Mutating a minibinder against a Cohaesibacter DUF3168 protein

The surface covered by this binder consisted of beta strands and neighbouring loops, with exposed aromatic side chains among charged and polar ones. It belongs to a DUF3168 domain-containing protein from Cohaesibacter, and the sequence shown may be a single domain. All structures and binding effects described here were computed, not measured.

Target: MALDTAKAQEALVIKLTDAAICDGRVYDFLPESSSSQKGAVGQVYPFCVLDDLRIEEDDVGRAQRDLLYQVVQVWTKAGGKAEAQQISDAIKALLHRLTLAVSDGQSLRIVWENTQVFNDADGRAYRGAMRFRIHHEEDC

Starting binder, 63 residues: PLGPMGPEERKAFKVYARELVENRPEFRGKSADELEEIARDDMGLYPEFMKWVVFNPEKWQNQ

Predicted structure:
Amino acid sequence: MALDTAKAQEALVIKLTDAAICDGRVYDFLPESSSSQKGAVGQVYPFCVLDDLRIEEDDVGRAQRDLLYQVVQVWTKAGGKAEAQQISDAIKALLHRLTLAVSDGQSLRIVWENTQVFNDADGRAYRGAMRFRIHHEEDC
Amino acid sequence: PLGPMGPEERKAFKVYARELVENRPEFRGKSADELEEIARDDMGLYPEFMKWVVFNPEKWQNQ
Repeated sequence: MALDTAKAQEALVIKLTDAAICDGRVYDFLPESSSSQKGAVGQVYPFCVLDDLRIEEDDVGRAQRDLLYQVVQVWTKAGGKAEAQQISDAIKALLHRLTLAVSDGQSLRIVWENTQVFNDADGRAYRGAMRFRIHHEEDC
Repeated sequence: PLGPMGPEERKAFKVYARELVENRPEFRGKSADELEEIARDDMGLYPEFMKWVVFNPEKWQNQ
């Protein structure tokens, strides 16, 4: 049975939310409005965003349906670079080598691969991206 | 929109912007400064940049 990517991402959101990552502010989208950055309607920081799951292509460009990637973004303001790195470390500790159930007979095996944290020019905001490799397993 | 990019972020973005101009017709003719402004305002482009960053560290970290 093919993996339902919407349910897979929902399971990831629930896992992070249940662990209180960013105090449960875990989204599978970025807000359409940037008003939180402008102060008109406050987005509470920190928060975490999951990008769309990406199916891996093999060395010859063919899709491997059992291999996916998840990028997780971490958005922080106060707490400096250390806060962004601490949240990233917590996400890694939670997901690295985890087997996560998605639906009957389907699960994800998750491995952390890469983290990058950037800051704004004035050092007032930090954001990170984390790459996770995911292997889809059936009847795990 | 996002605040101005810091030096390390801008370093990575300059490489990404070059690839955008070369590979995507909708960005042909745009300068790196124009693309940075678009990425700060367009929450579709910025997540793509962040993905690119973690999939292509070798392309920008040694610039």

The binder met the target through its N-terminal loop, its first and third helices and a C-terminal loop. Each trial mutated the template, meaning the best design up to that point, and was compared with it. Mutations always refer to the binder.

Trial 1 changed leucine 2 to methionine and phenylalanine 49 to aspartate. Predicted binding was much weaker, with no reliable placement on the target. Leu2, in the N-terminal loop, had rested against target Trp75, and Phe49, in the third helix, against target Phe118. A carboxylate is a poor substitute in ring-to-ring packing, which makes Asp49 the likelier cause, although it was not tested alone.

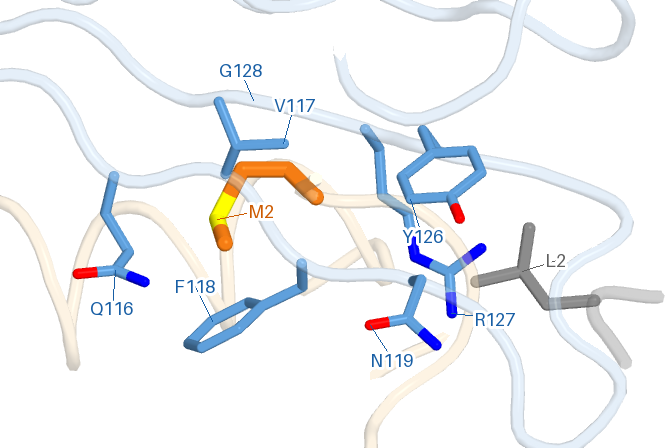
Leucine 2 to methionine, overlaid on the template's pose near target Phe118, Asn119 and Arg127, with the old side chain gray, the new one orange and target residues blue. Throughout, dashed lines are the polar contacts of just the one model drawn; only those that persist from model to model count as bonds in the text.

Trial 2 made a single mutation in the first helix, alanine 12 to aspartate, and was far inferior by the score. Ala12 had only grazed target Phe118, yet the variant could not be placed with confidence. There may be little room there for a charged group that needs to stay hydrated.

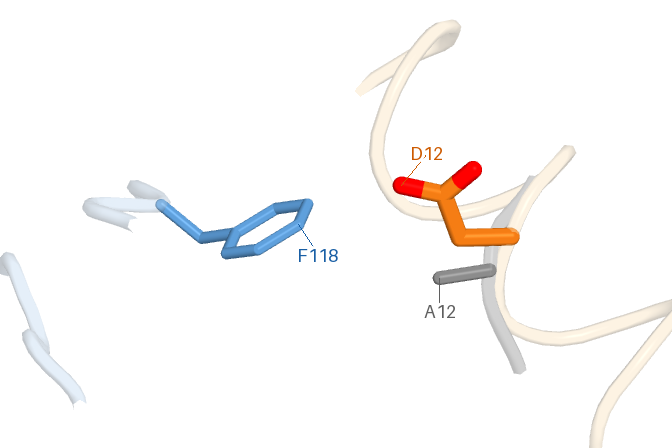
Alanine 12 to aspartate beside target Phe118.

Trial 3 combined leucine 2 to phenylalanine, glycine 3 to tyrosine, glutamate 9 to methionine and valine 54 to tyrosine. The set was expected to reduce affinity sharply, and it gave no dependable complex. Methionine could not keep the salt bridge from Glu9 to target Arg127. Val54 had fitted against target Asn114, Ala129 and Arg131, hydrogen bonding through its backbone, so a tyrosine might have crowded that site. Two new rings in the N-terminal loop further obscured the cause.

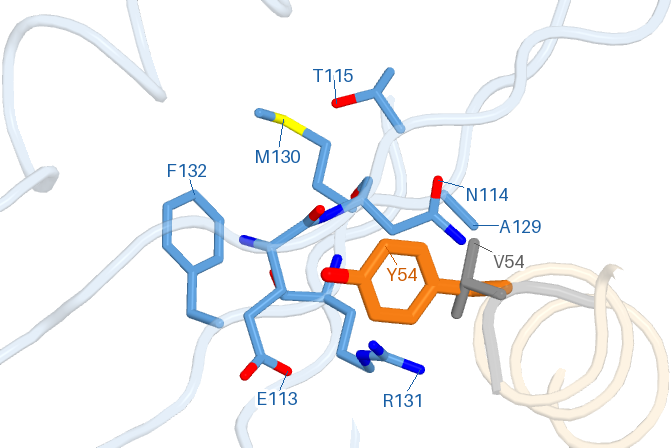
Valine 54 to tyrosine, overlaid on the template's pose near target Asn114, Ala129 and Arg131.

In trial 4, valine 53 to tyrosine and phenylalanine 55 to glutamate gave much weaker predicted binding. The binder's position became uncertain. In the third helix, Val53 had lain against target Gln116 and Phe118, while Phe55 covered target Arg54, Tyr69, Val71 and Arg131. Glutamate might have paired with those arginines, but it gave up a broad nonpolar face, and Tyr53 may have been too bulky.

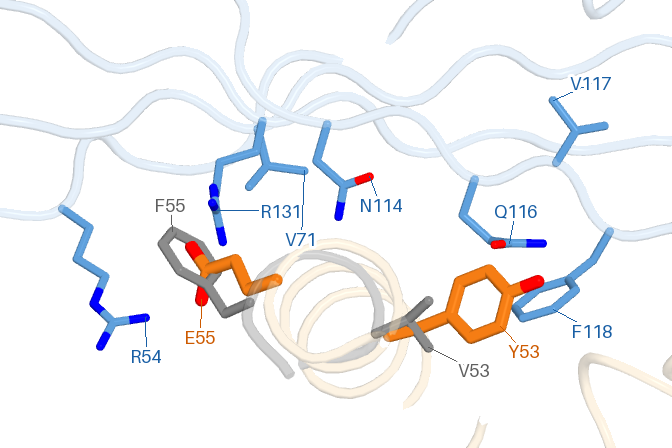
Valine 53 to tyrosine and phenylalanine 55 to glutamate, overlaid on the template's pose near target Arg54, Gln116, Phe118 and Arg131.

Trial 5 introduced glutamate 9 to aspartate, alanine 12 to glutamate, methionine 43 to arginine and phenylalanine 49 to serine. It was greatly inferior by the score and yielded no trustworthy model of the complex. Glu9, Ala12 and Phe49 had all bordered target Phe118, and Met43 had touched target Leu30. Making these surroundings more polar probably left both hydrophobic residues poorly covered.

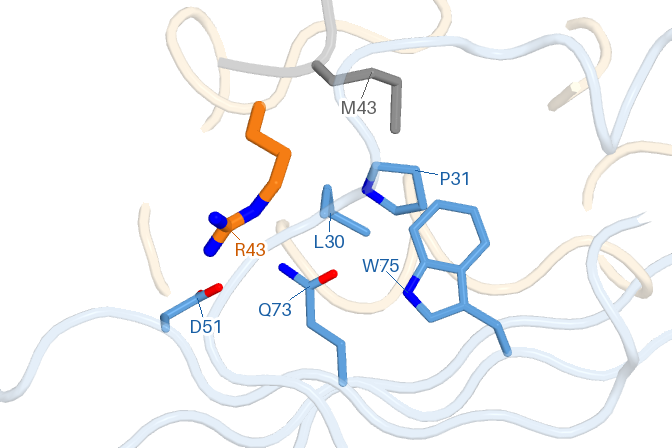
Methionine 43 to arginine, overlaid on the template's pose near target Leu30 and Trp75.

Tyrosine 46 to glutamate and methionine 50 to phenylalanine, in trial 6, were expected to reduce affinity greatly. No settled binding mode emerged. Tyr46 had leaned on target Trp75 and Arg127 and hydrogen bonded to the arginine, and glutamate offered charge without the ring. One helical turn away, Met50 had reached target Phe118, Gly128 and Ala129, where a rigid ring may not have fitted.

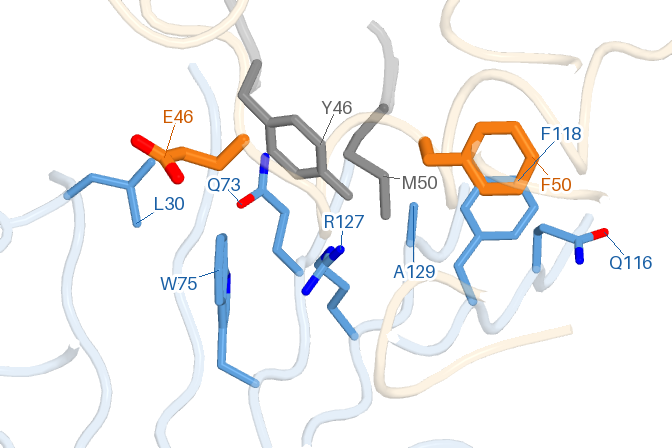
Tyrosine 46 to glutamate and methionine 50 to phenylalanine, overlaid on the template's pose near target Trp75, Phe118 and Arg127.

Trial 7 tested glutamate 9 to threonine, alanine 12 to serine, methionine 50 to isoleucine and glutamine 61 to serine. Predicted binding was far weaker, and the placement was again unreliable. Threonine could not form the salt bridge to target Arg127, and isoleucine, branching close to the backbone, may have sat awkwardly in place of Met50. Ala12 and Gln61 had made only marginal contacts.

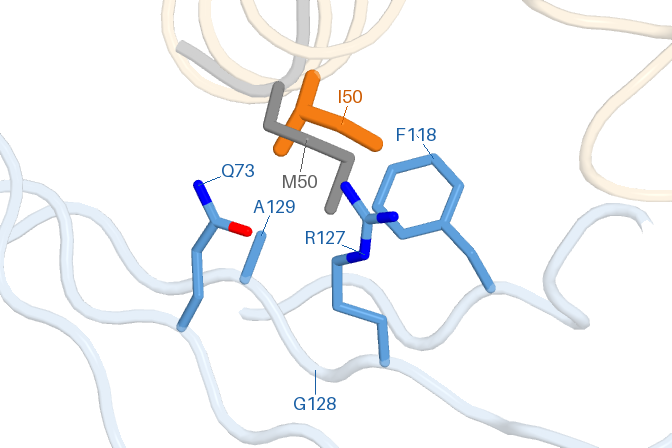
Methionine 50 to isoleucine near target Phe118, Gly128 and Ala129.

Trial 8 paired glycine 6 to serine with lysine 51 to arginine, and was superior by the score. Ser6 kept the backbone hydrogen bond to target Asn119, added another through its hydroxyl to that residue's backbone, and nestled against it. Lys51 had simply lain against target Asp51 and Val71, whereas Arg51 formed a salt bridge with the aspartate. Nearby, Ala12 closed on target Phe118 and Met50 shifted toward target Gln73. Either new polar interaction could explain the gain, and both mutations entered the template.

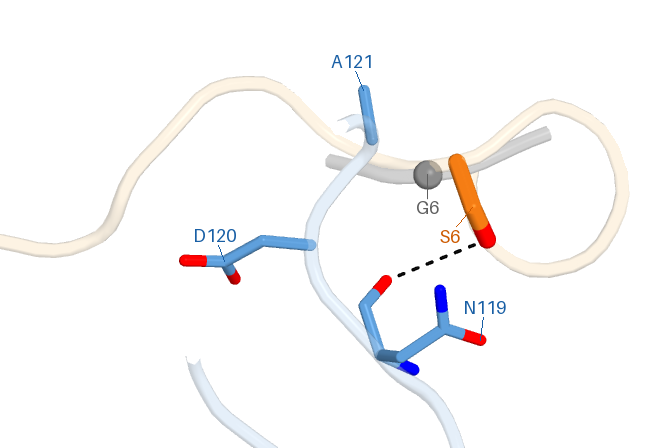
Glycine 6 to serine beside target Asn119, Asp120 and Ala121.

With leucine 2 to tryptophan and glutamate 8 to lysine, trial 9 had weaker predicted binding. Trp2 touched target Trp75 and Arg127, just as leucine had. Lys8, in the first helix, stayed against target Phe118 and added a hydrogen bond to the backbone of target Val117, while Ala12 slipped away from Phe118. These contacts did not clearly explain the decline.

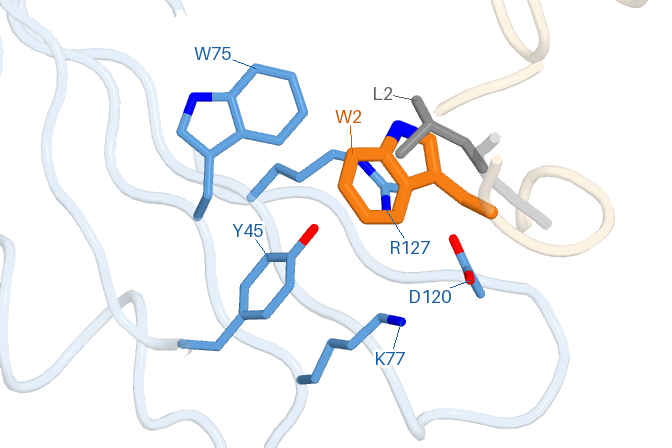
Leucine 2 to tryptophan near target Trp75 and Arg127.

Trial 10 brought together glycine 3 to tyrosine, proline 4 to lysine, tyrosine 46 to glutamate and tryptophan 60 to threonine. It proved far inferior by the score, with no credible placement. The backbones of Gly3 and Pro4 had bonded to target Asp120 and Ala121, and new side chains may have altered the loop's shape. The variant also lost the Tyr46 ring beside target Trp75 and the Trp60 ring over target Gln116 and Phe118.

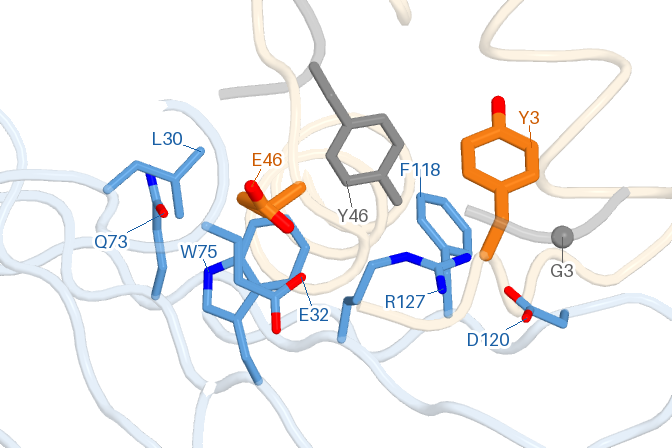
Glycine 3 to tyrosine and tyrosine 46 to glutamate, overlaid on the template's pose near target Trp75, Asp120 and Arg127.

Trial 11 changed glutamate 9 to aspartate, methionine 50 to glutamine, valine 53 to isoleucine and tryptophan 60 to leucine. A large reduction in affinity was expected, and the complex was left ill defined. The shorter Asp9 may not have reached target Arg127, and Gln50 put an amide where methionine had met target Gln73, Trp75 and Ala129. The other mutations reshaped the cover over target Gln116 and Phe118.

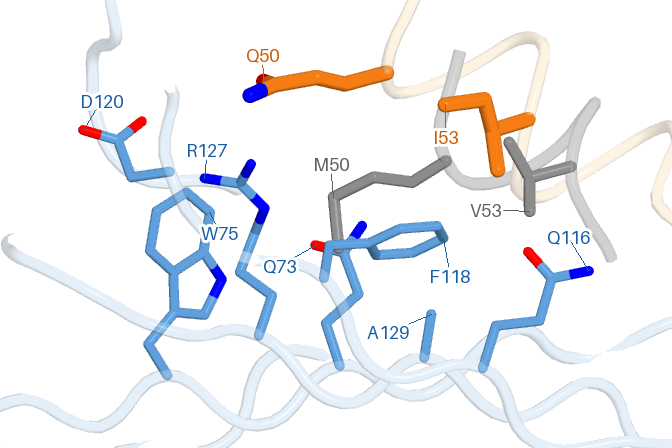
Methionine 50 to glutamine and valine 53 to isoleucine near target Gln73, Gln116 and Phe118.

In trial 12, glutamate 8 to glutamine, phenylalanine 49 to proline, arginine 51 to lysine and phenylalanine 55 to tryptophan made predicted binding much weaker. No convincing arrangement was found. Proline removed a ring from target Phe118 and probably disrupted the third helix, since it lacks a backbone amide hydrogen. The variant also gave up the arginine that paired with target Asp51 and enlarged the ring facing target Tyr69 and Arg131.

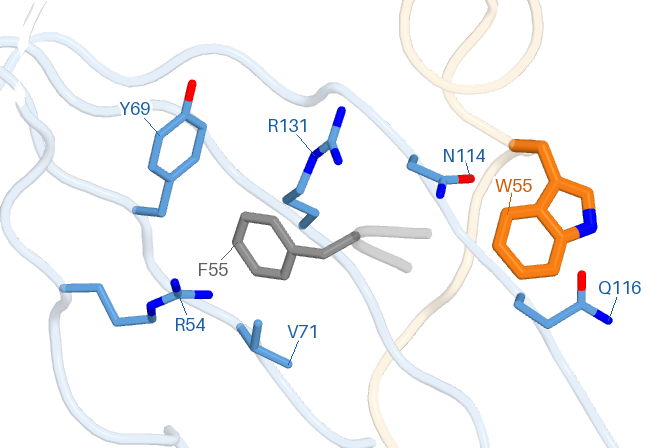
Phenylalanine 55 to tryptophan, overlaid on the template's pose near target Tyr69 and Arg131.

Trial 13 comprised proline 4 to aspartate, methionine 5 to phenylalanine, glutamate 36 to methionine and proline 47 to glutamine. Together they were expected to enhance affinity. Gln47 retained proline's contact with target Leu30 and reached on to hydrogen bond with target Gln73; removing proline may also have steadied the third helix. Met50 returned to target Phe118 and Gly128. Asp4 kept the backbone bond to target Ala121, Phe5 only brushed the target, and Met36, in the second helix, made no lasting contact. Gln47 was a plausible but unproven source of the gain, and all four were carried forward.

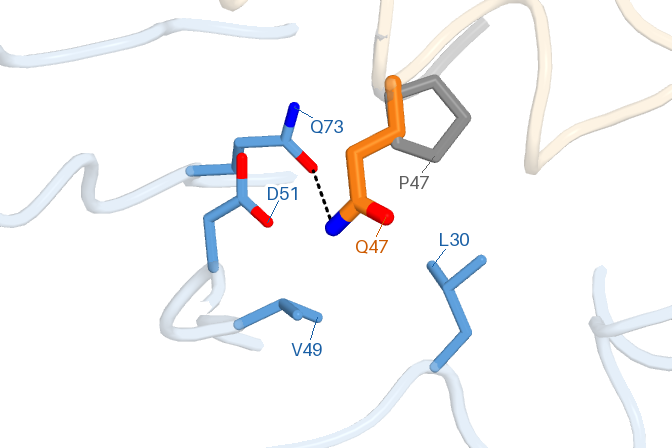
Proline 47 to glutamine near target Leu30 and Gln73.

Trial 14 tried glutamate 8 to aspartate, alanine 12 to methionine, tyrosine 46 to leucine and valine 53 to isoleucine. The variant was far inferior by the score. Positions 8, 12 and 53 all lost contact with target Phe118. Leu46 still touched target Arg127, but without tyrosine's hydrogen bond or its contact with target Trp75. Ser6 also lost its bonds to target Asn119, suggesting that the disturbance had spread into the N-terminal loop.

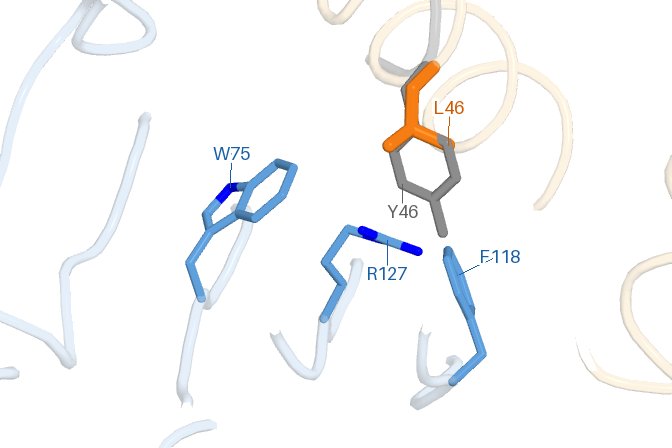
Tyrosine 46 to leucine near target Trp75, Phe118 and Arg127.

Predicted binding was weaker in trial 15, which changed glutamine 47 to phenylalanine and proline 57 to isoleucine. Phe47 spread across target Leu30, Val49, Asp51 and Gln73, but could hydrogen bond to Gln73 only through its backbone. Covering polar groups with a ring may have cost more than the wider contact returned. Ile57, in the C-terminal loop, hardly met the target, though losing proline could have loosened that loop.

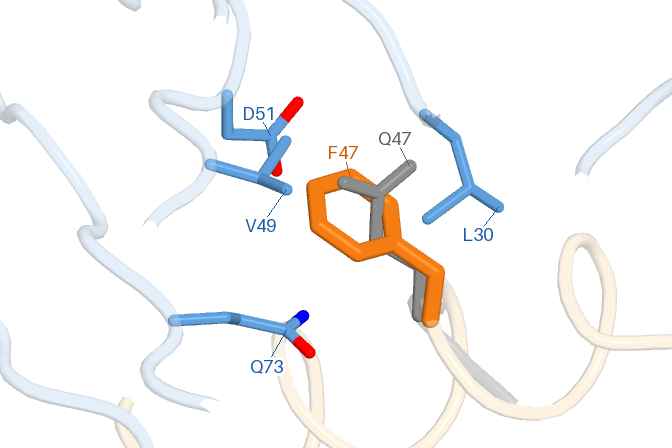
Glutamine 47 to phenylalanine near target Leu30, Val49, Asp51 and Gln73.

Trial 16 changed only methionine 50 to leucine, which was superior by the score. Leu50 kept the contact with target Phe118 and exchanged target Gly128 and Ala129 for Gln73, while Ala12 eased away from Phe118. Leucine favors helices and is less flexible than methionine, so it may have filled this space at lower cost. Phenylalanine, isoleucine and glutamine had been tried here only alongside other mutations. Leu50 joined the template.

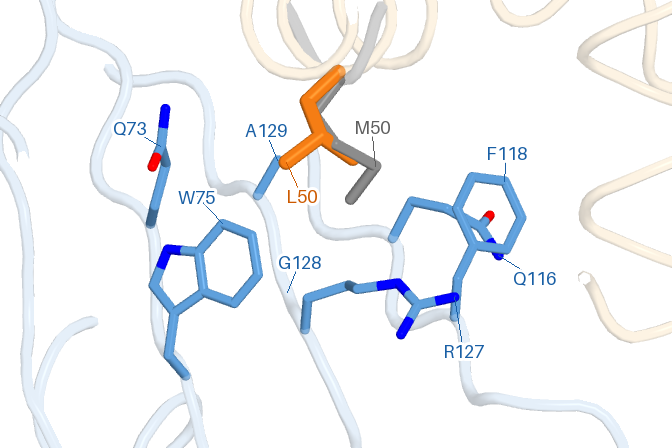
Methionine 50 to leucine near target Gln73, Phe118 and Ala129.

Glutamate 9 to glutamine and alanine 12 to glycine made up trial 17, and were expected to reduce affinity substantially. Gln9 stayed against target Phe118 but traded the salt bridge to target Arg127 for a hydrogen bond to the backbone of target Asn119. Ser6 lost its own backbone bond to Asn119. Gly12 had no stable contact and may have weakened the first helix, so the missing charge was not the only candidate.

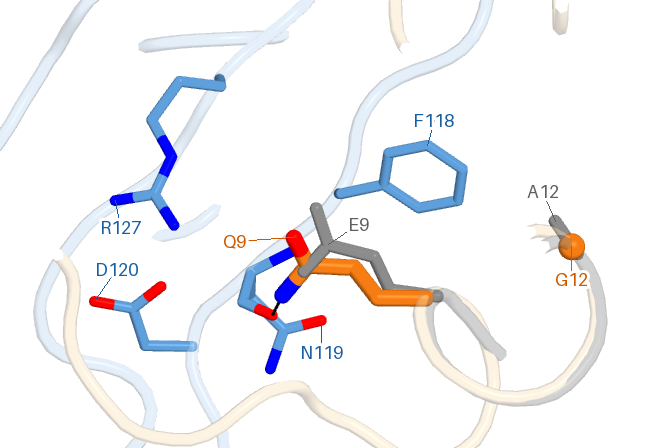
Glutamate 9 to glutamine and alanine 12 to glycine near target Phe118, Asn119 and Arg127.

In trial 18, phenylalanine 49 to tyrosine left predicted binding essentially unchanged. Tyr49 lay against target Phe118 as before, suggesting that the ring mattered and the hydroxyl added little. The template kept Phe49.

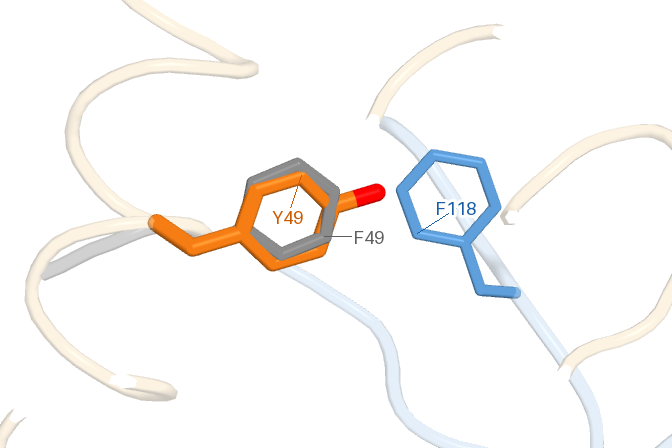
Phenylalanine 49 to tyrosine beside target Phe118.

The best design was the template from trial 16, carrying Asp4, Phe5, Ser6, Met36, Gln47, Leu50 and Arg51. Its predicted binding was far stronger than that of the starting binder, and its interface was modelled with confidence.

Final binder: PLGDFSPEERKAFKVYARELVENRPEFRGKSADELMEIARDDMGLYQEFLRWVVFNPEKWQNQ

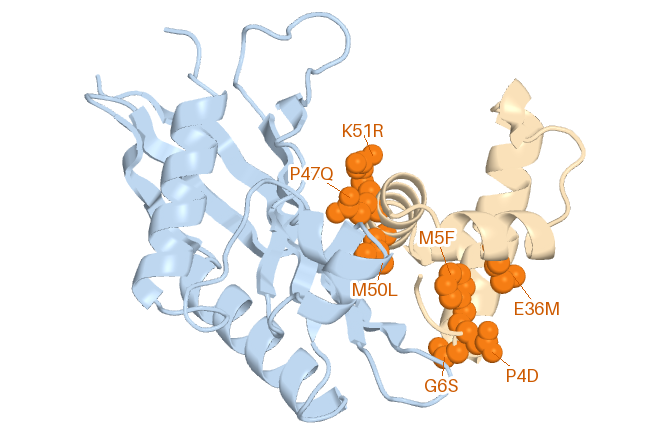
The final complex, with the target pale blue, the binder pale orange and side chains that differ from the start shown as orange spheres.

The predictions favored close cover of target Phe118: an aromatic ring at binder position 49, leucine at 50, Val53 and Trp60, with Glu8 and Glu9 alongside and a small alanine at 12. Further along the third helix, they favored Met43 and Tyr46 by target Trp75, compact Val54 against target Ala129 and Arg131, and Phe55 over target Tyr69.

Around this packing, the preferred polar partners were binder Glu9 and Tyr46 for target Arg127, Ser6 for target Asn119, Gln47 for target Gln73 and Arg51 for target Asp51. Most of these preferences were inferred from grouped mutations, with only positions 12, 49 and 50 tested singly. The predictions argued against aspartate at 12, replacing interface rings with small or charged residues, shortening or neutralizing Glu9, enlarging the valines at 53 and 54, and putting proline in the middle of the third helix.